Side-chain swaps in a nanobody designed against PilP

The target was the type IV pilus biogenesis protein PilP from Enterobacteriaceae.

Target sequence: MTASLPSVSEQPTSKNRKELPIIMEINGKDKRLNAVLRMADGRQTSVTTGSQLPGTSVTVKSISLSGVTLSDGTTLTF

Starting nanobody, numbered sequentially rather than by an antibody scheme: QVQLQESGGGLVQPGGSLRLSCAASGFTTSKHAMGWFRQAPGKEREFVAASNWSRPRTNYADSVKGRFTISTDNAKNTVYLQMNSLNSGDTAVYYCAAEGSDYYYGSPHFGYLYWGQGTQVTVSS

Co-folded model of the target and the binder:
């Protein structure tokens, strides 16, 4: 079913995944990419490296071809 | 040797189509995020399209959505960009890019490690 990746044994439910932002698009220049994210509440927000996610202390660490890395260690992929 | 070789650029009339190819050697497209960027004269190189190896998902710059399609033929180790409904704003050098691990790049940090030489696309009326 869900191909449970080898990383998730500590909290055996799938609840952790349904709250992650979704990458809607990538734009910008090769040194200053932007991403449009859809947040768990349905809001879309445009971010760059260093942007703070709305309502959190989490910031964007990197945006690339593979996805977005966040300051809390989360990796968003397409 | 790790190389990306673009081909398929050329001169095309507005409304026309071109298909770009990017042949990869020295690594496999099935294990790397692949993408296309473009650079018009006097402008910075900008994102066009990407395809993720772990999920066959694609992403496009807003200016090309619905007109361009990225695809990968992993058996040929080649990435394509099909460009339809071209207009003068698409005139640029198009670069293939691969994001991969250069040493132990096992960290979830993302980055670009390899670029092709570029292929010119010119849309002129």
């Amino acid at each position: 079913m869900t191909a449970s990746l080898p990383s998730v044994s500590e909290q055996p439910t799938s609840k952790n995944r349904k709250e992650l932002p979704i990458i809607m698009e990538i734009n910008g220049k090769d040194k200053r990419l932007n991403a449009v994210l859809r947040m768990a509440d349905g809001r879309q927000t445009s971010v760059t490296t260093g942007s703070q996610l709305p309502g959190t202390s989490v910031t964007v660490k990197s945006i690339s071809l593979s996805g977005v890395t966040l300051s809390d260690g989360t990796t968003l992929t397409f | 040797q790790v190389q990306l070789q673009e081909s398929g650029g050329g001169l095309v009339q507005p409304g026309g189509s071109l298909r770009l190819s990017c042949a990869a050697s020295g690594f496999t497209t099935s294990k790397h995020a692949m993408g296309w960027f473009r650079q018009a004269p006097g402008k910075e190189r900008e994102f066009v399209a990407a395809s993720n190896w772990s999920r066959p998902r694609t992403n496009y710059a807003d200016s090309v959505k619905g007109r361009f399609t990225i695809s990968t033929d992993n058996a040929k180790n080649t990435v394509y960009l099909q460009m339809n409904s071209l207009n003068s704003g698409d005139t640029a050098v198009y670069y293939c890019a691969a994001e991969g691990s250069d040493y132990y790049y096992g960290s979830p940090h993302f980055g670009y490690l390899y670029w092709g030489q570029g292929t010119q696309v010119t849309v002129s009326s």

All structures and binding outcomes described here were computed, not measured.

The first candidate carried D102R in the binder's CDR3, where the aspartate had no stable target contact. The swap was predicted to strengthen binding and became the baseline. R102 also lacked a stable contact, while binder F37 gained target L33 and binder F110 lost target T69. These changes did not clearly explain the gain.

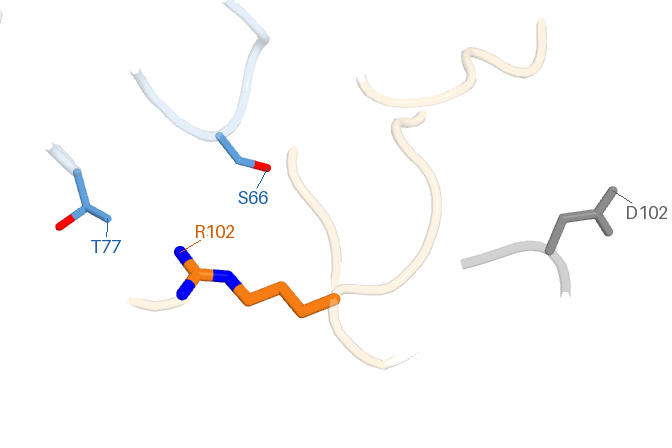
D102R near target S66 and T77, with the old side chain gray, the new one orange and target residues blue. Only one of the repeated predictions is pictured each time, with dashes for its possible hydrogen bonds; a bond that most other predictions lack is treated as absent in the text.

The second candidate combined N52Y and R57F in CDR2 with Y112G and L113I in CDR3. N52 and R57 had touched target F78, N52 also hydrogen-bonding to the target's S66 backbone. L113 had met target L65, and Y112 had no lasting partner. Predicted affinity rose, and all four swaps were kept. Y52 and F57 lay against F78 and I113 against L65, although the S66 bond disappeared. Aromatic rings plausibly suited the target's phenylalanine, but no swap could be credited individually.

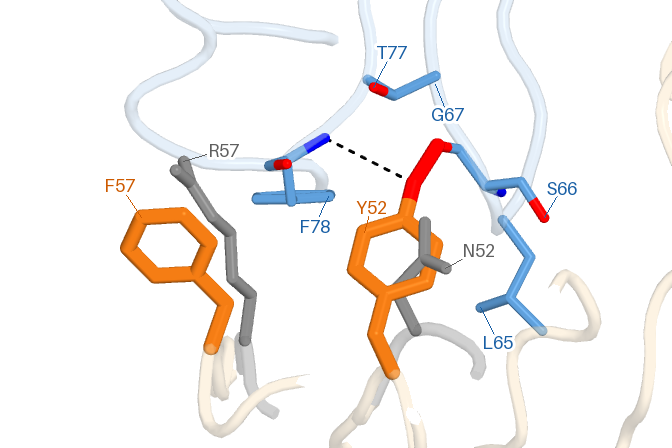
N52Y and R57F with target L65, S66 and F78.

Next came A33Y in CDR1 and E99Y in CDR3. Both original residues rested against target L65 and S66, and E99 hydrogen-bonded to S64, S66 and the backbone of L65 and S66. This candidate was predicted to bind far worse and was dropped. No reliable binding arrangement emerged, perhaps because two bulky rings crowded the loop and displaced its polar partner.

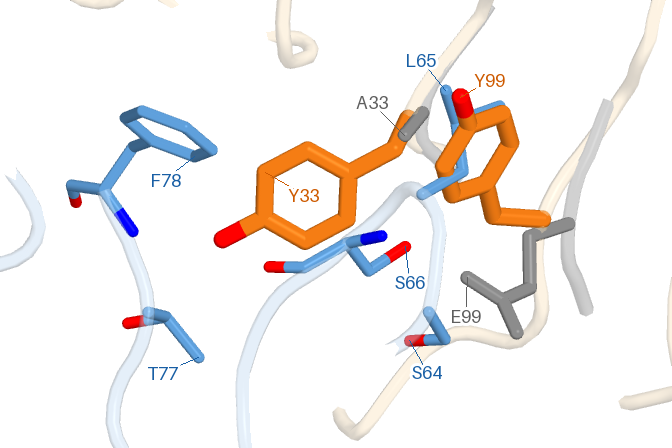
A33Y and E99Y overlaid near target S64, L65 and S66.

E99L then changed that hydrogen-bonding glutamate alone. The modelled interaction became much weaker, again without a credible docked structure. Leucine is similar in size but has no carboxylate, suggesting that the target's S64–S66 loop needed hydrogen-bond acceptors here.

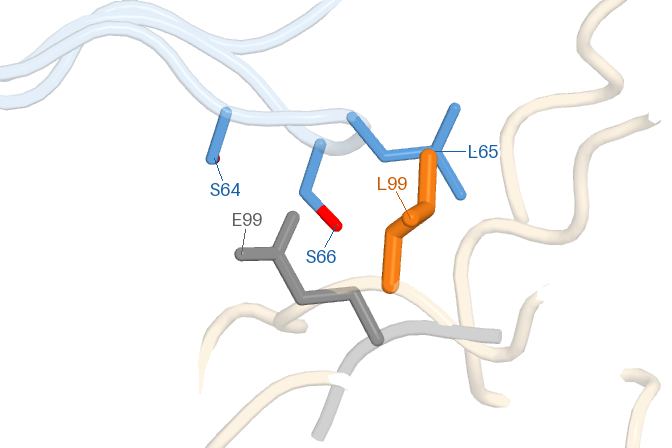
E99L overlaid near target S64, L65 and S66.

Y52V replaced a CDR2 tyrosine lying against target F78. It was expected to be a weaker binder, so tyrosine stayed. Valine still reached F78, and binder N59 gained contact with target I26, but the shorter side chain probably covered the phenylalanine less well.

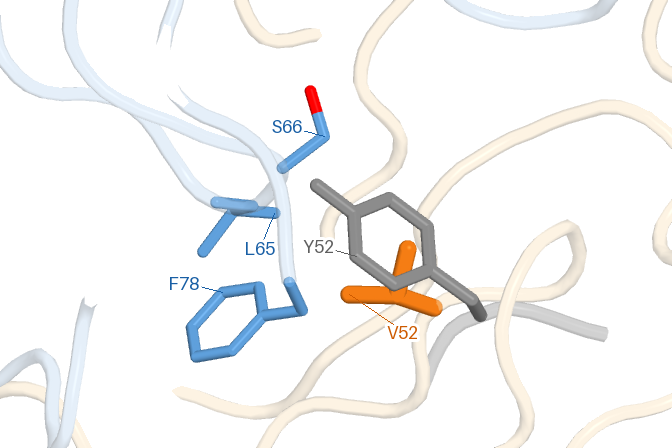
Y52V with target L65, S66 and F78.

The next candidate paired A33L, at the alanine touching target L65 and S66, with P108L, at a CDR3 proline that only grazed target T75. Predicted affinity fell, and neither was retained. L108 made fuller contact with T75, but L33 in the binder kept only L65. Crowding at position 33 was one possible cause.

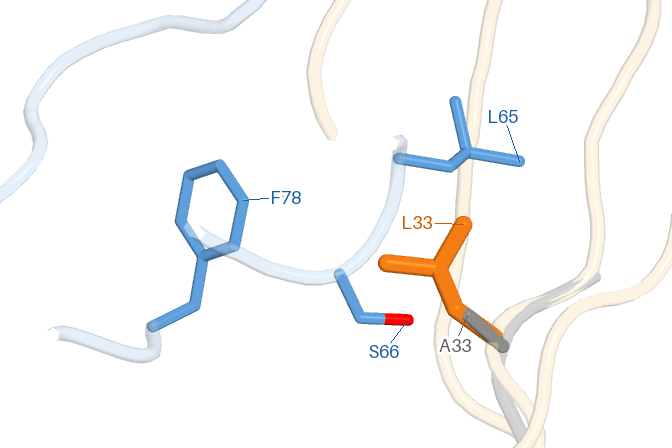
A33L with target L65, S66 and F78.

A33I altered the same alanine beside target L65 and S66 on its own. The swap was predicted to weaken binding and was discarded. Isoleucine preserved both contacts and added none, so its branched bulk probably fitted less comfortably than a methyl group.

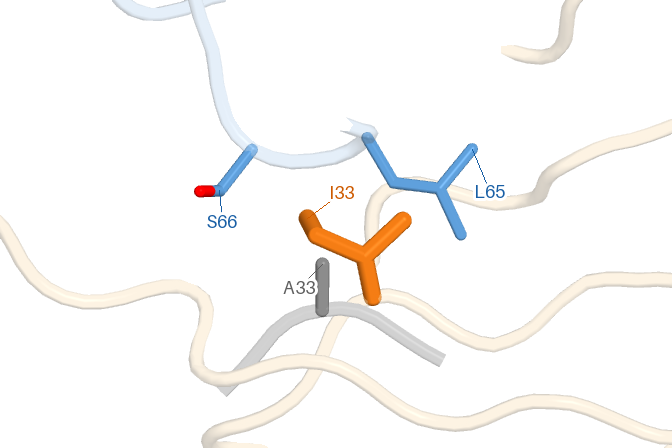
A33I with target L65 and S66.

S101P and S107R replaced two CDR3 serines without persistent target contacts. The modelled interaction got stronger, making this the baseline. Neither new residue engaged the target steadily, but binder W53 now touched target S66 and binder R102 hydrogen-bonded to the F78 backbone, while binder F47 lost target I26. The effect was probably indirect, perhaps through proline stiffening the loop, although the swaps were not separated.

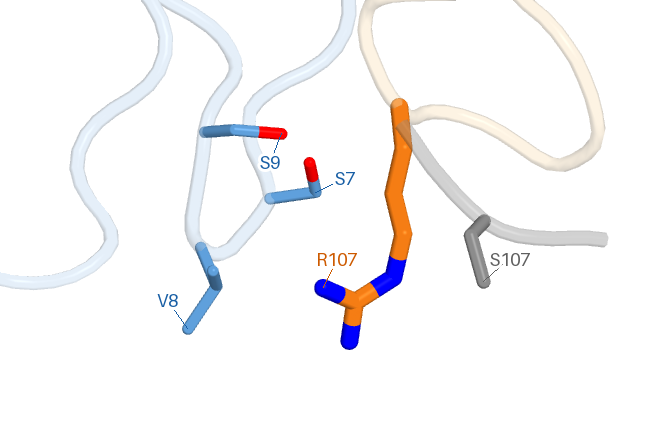
S107R near target S7, V8 and S9.

Y52F, R102K, G106D and P108S followed together. In the baseline, Y52 touched target F78 and hydrogen-bonded to the L65 backbone, R102 bonded to the F78 backbone, P108 rested on target T75 and T77, and G106 had no steady partner. Predicted affinity fell sharply, and the set was rejected. The binder shifted, with K102 moving to target S64, S66 and T75. F52 kept F78, but both backbone bonds and the position 108 contacts vanished, losses that may have outweighed the lysine's new contacts.

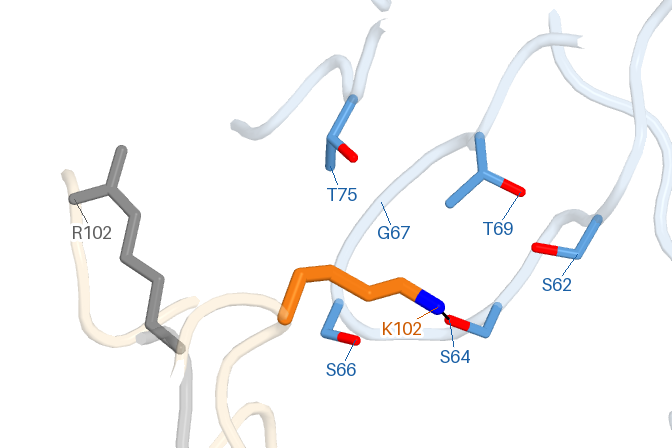
R102K with target S64, S66 and T75.

Another candidate combined F57Y, Y103H, R107E and F110L. F57 had touched target F78, and F110 in CDR3 had spanned target S66, G67, V68, T75 and T77. The other two had no stable contacts. It was expected to be a much weaker binder and was set aside. Y57 retained F78, but L110 held none of its predecessor's contacts and the binder moved. Losing the broad ring was a likely, though not isolated, cause.

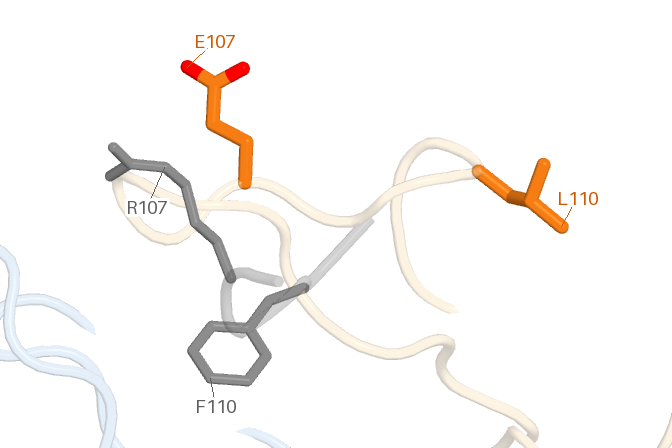
F110L and R107E, with no target residue close enough to draw.

Y104E changed a CDR3 tyrosine with no lasting target contact. It was predicted to bind worse and was not kept. The glutamate also found no partner, while the hydrogen bond to the target's F78 backbone passed from binder R102 to binder S54. An indirect effect on loop shape was possible, but the contacts gave no clear explanation.

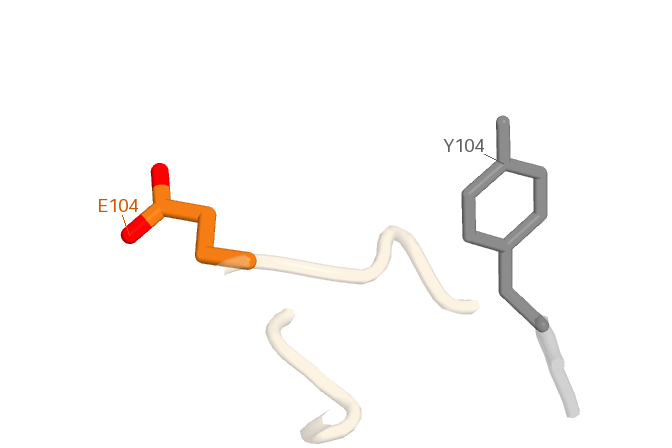
Y104E, with no target residue close enough to draw.

G106R and I113V altered a CDR3 glycine without steady contacts and the isoleucine touching target L65. The modelled interaction weakened greatly, leaving the baseline unchanged. Neither new residue held the target, and as the binder shifted, its framework residues F37 and F47 also lost L65. A shorter side chain at 113 or reduced flexibility at 106 may have opened this hydrophobic cluster.

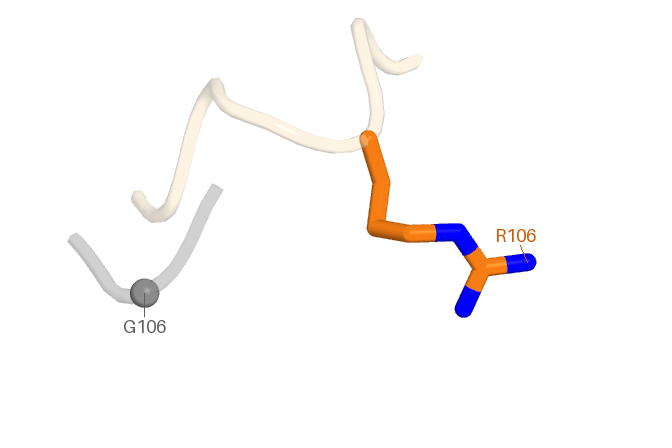
G106R, with no target residue close enough to draw.

A33H and P108S changed the alanine against target L65 and S66 and the proline against target T75 and T77. The pair was predicted to weaken binding severely and was dropped. No dependable complex was obtained. Histidine may have been too large, like the other replacements at 33, though losing the proline could also have contributed.

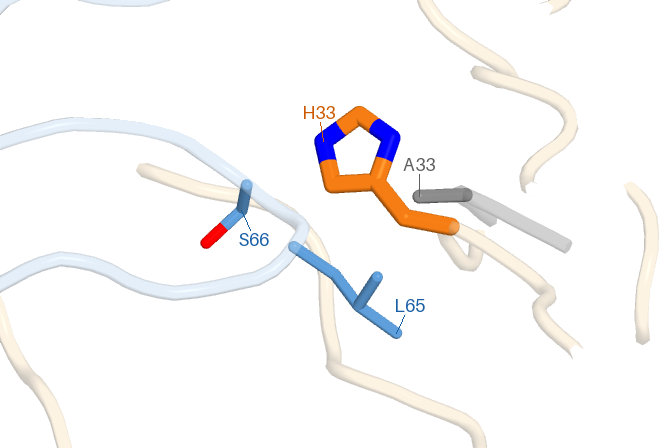
A33H with target L65 and S66.

A50S, at a CDR2 alanine just brushing target L65, was then combined with P108A, at the proline on target T75 and T77. Predicted affinity fell steeply, so both were discarded. S50 still only brushed L65, while A108 had no stable contact. The binder shifted, and its W53, R102 and I113 lost their partners. Proline may have both supplied contact and held CDR3 in shape.

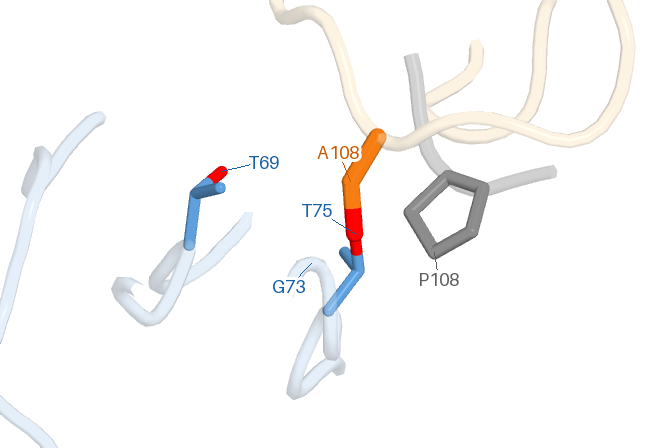
P108A near target T69, G73 and T75.

Y52W replaced the tyrosine that touched target F78 and bonded to the L65 backbone. This candidate was expected to be a weaker binder and was rejected. Tryptophan kept F78 but not the bond, and the binder moved, separating its F47 from target L65 and its W53 from target S66. The larger ring probably fitted less well.

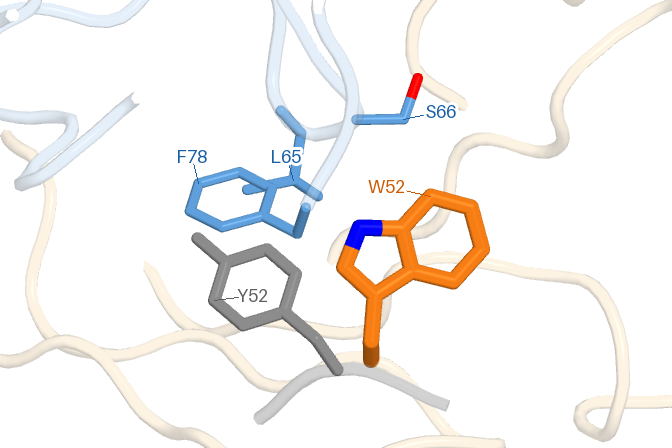
Y52W with target L65, S66 and F78.

K31D in CDR1 and T58R in CDR2 changed two residues without steady target contacts. The candidate was predicted to bind better and became the baseline. Neither new side chain engaged the target stably. Binder R55 gained contact with target F78, while Y52 lost its L65 backbone bond, which was therefore apparently dispensable. The reason for the gain remained unclear.

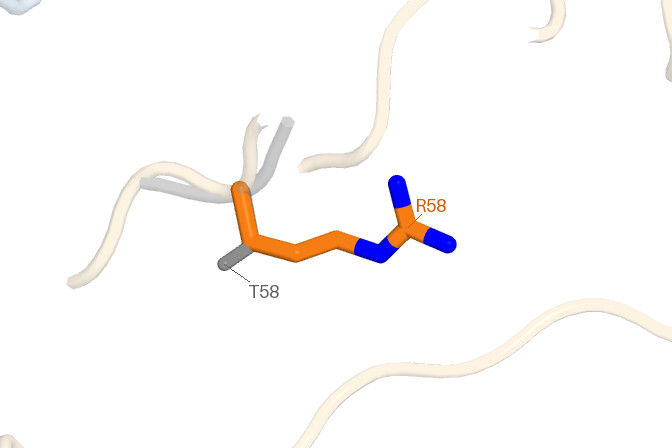
T58R, with no target residue close enough to draw.

Y52A and F57W changed two CDR2 rings lying against target F78. The modelled interaction became far weaker, and the baseline stood. Both replacements still reached F78, but binder A33 lost target S66, and binder E99 and I113 no longer rested against target L65. Reshaping the aromatic pair may have unsettled the neighbouring contacts.

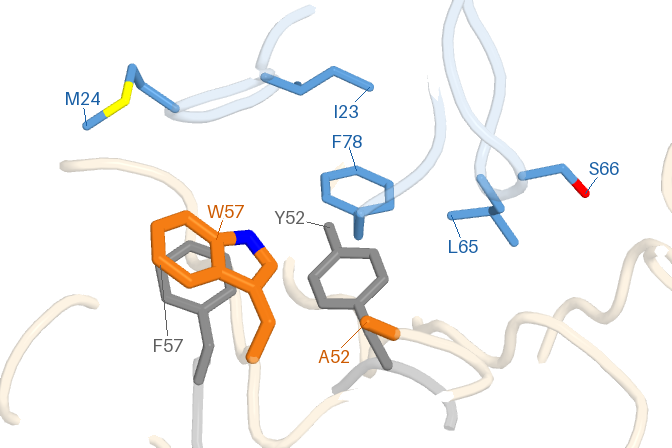
Y52A and F57W with target L65, S66 and F78.

Y52E, R55F, E99I and I113T were applied together. Y52 and R55 had touched target F78, I113 had touched target L65, and E99 had hydrogen-bonded along the target's S64–S66 loop. The candidate was predicted to bind far worse and was not adopted. It yielded no reliable complex. Given the E99L result, removing the carboxylate may have been enough, and more polar residues at 52 and 113 probably suited their hydrophobic partners poorly.

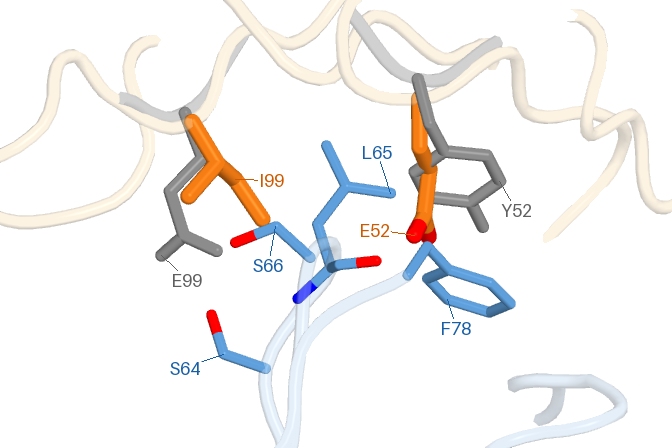
E99I and Y52E overlaid near target S64, L65, S66 and F78.

The best design was the baseline completed by K31D and T58R, which also carried N52Y, R57F, S101P, D102R, S107R, Y112G and L113I. It was predicted to bind far better than the starting nanobody, with a confidently modelled interface.

Final sequence: QVQLQESGGGLVQPGGSLRLSCAASGFTTSDHAMGWFRQAPGKEREFVAASYWSRPFRNYADSVKGRFTISTDNAKNTVYLQMNSLNSGDTAVYYCAAEGPRYYYGRPHFGGIYWGQGTQVTVSS

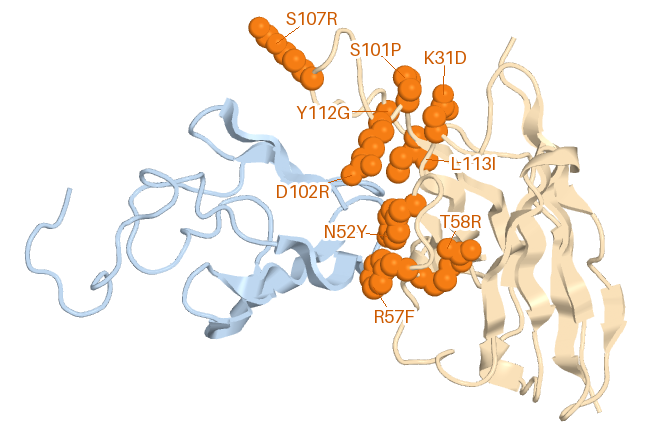
The final complex, with the target pale blue, the binder pale orange and side chains that differ from the start as orange spheres.

Overall, the predictions favored a binder that gripped the target's S64–S66 loop with glutamate at 99, kept a small alanine at 33, and surrounded target L65 with hydrophobic F37, F47 and I113. Around target F78 they favored tyrosine at 52 and phenylalanine at 57, with R102 bonding to its backbone. Binder F110 and P108 covered the target surface around T75 and T77, although both were only changed alongside other residues. Framework E44, R45 and E46, never varied, formed salt bridges with target R32, D30 and K29, respectively. The predictions disfavored extra bulk at 33, loss of the carboxylate at 99, smaller or larger replacements for Y52, and combinations that removed P108 or F110 or shortened I113.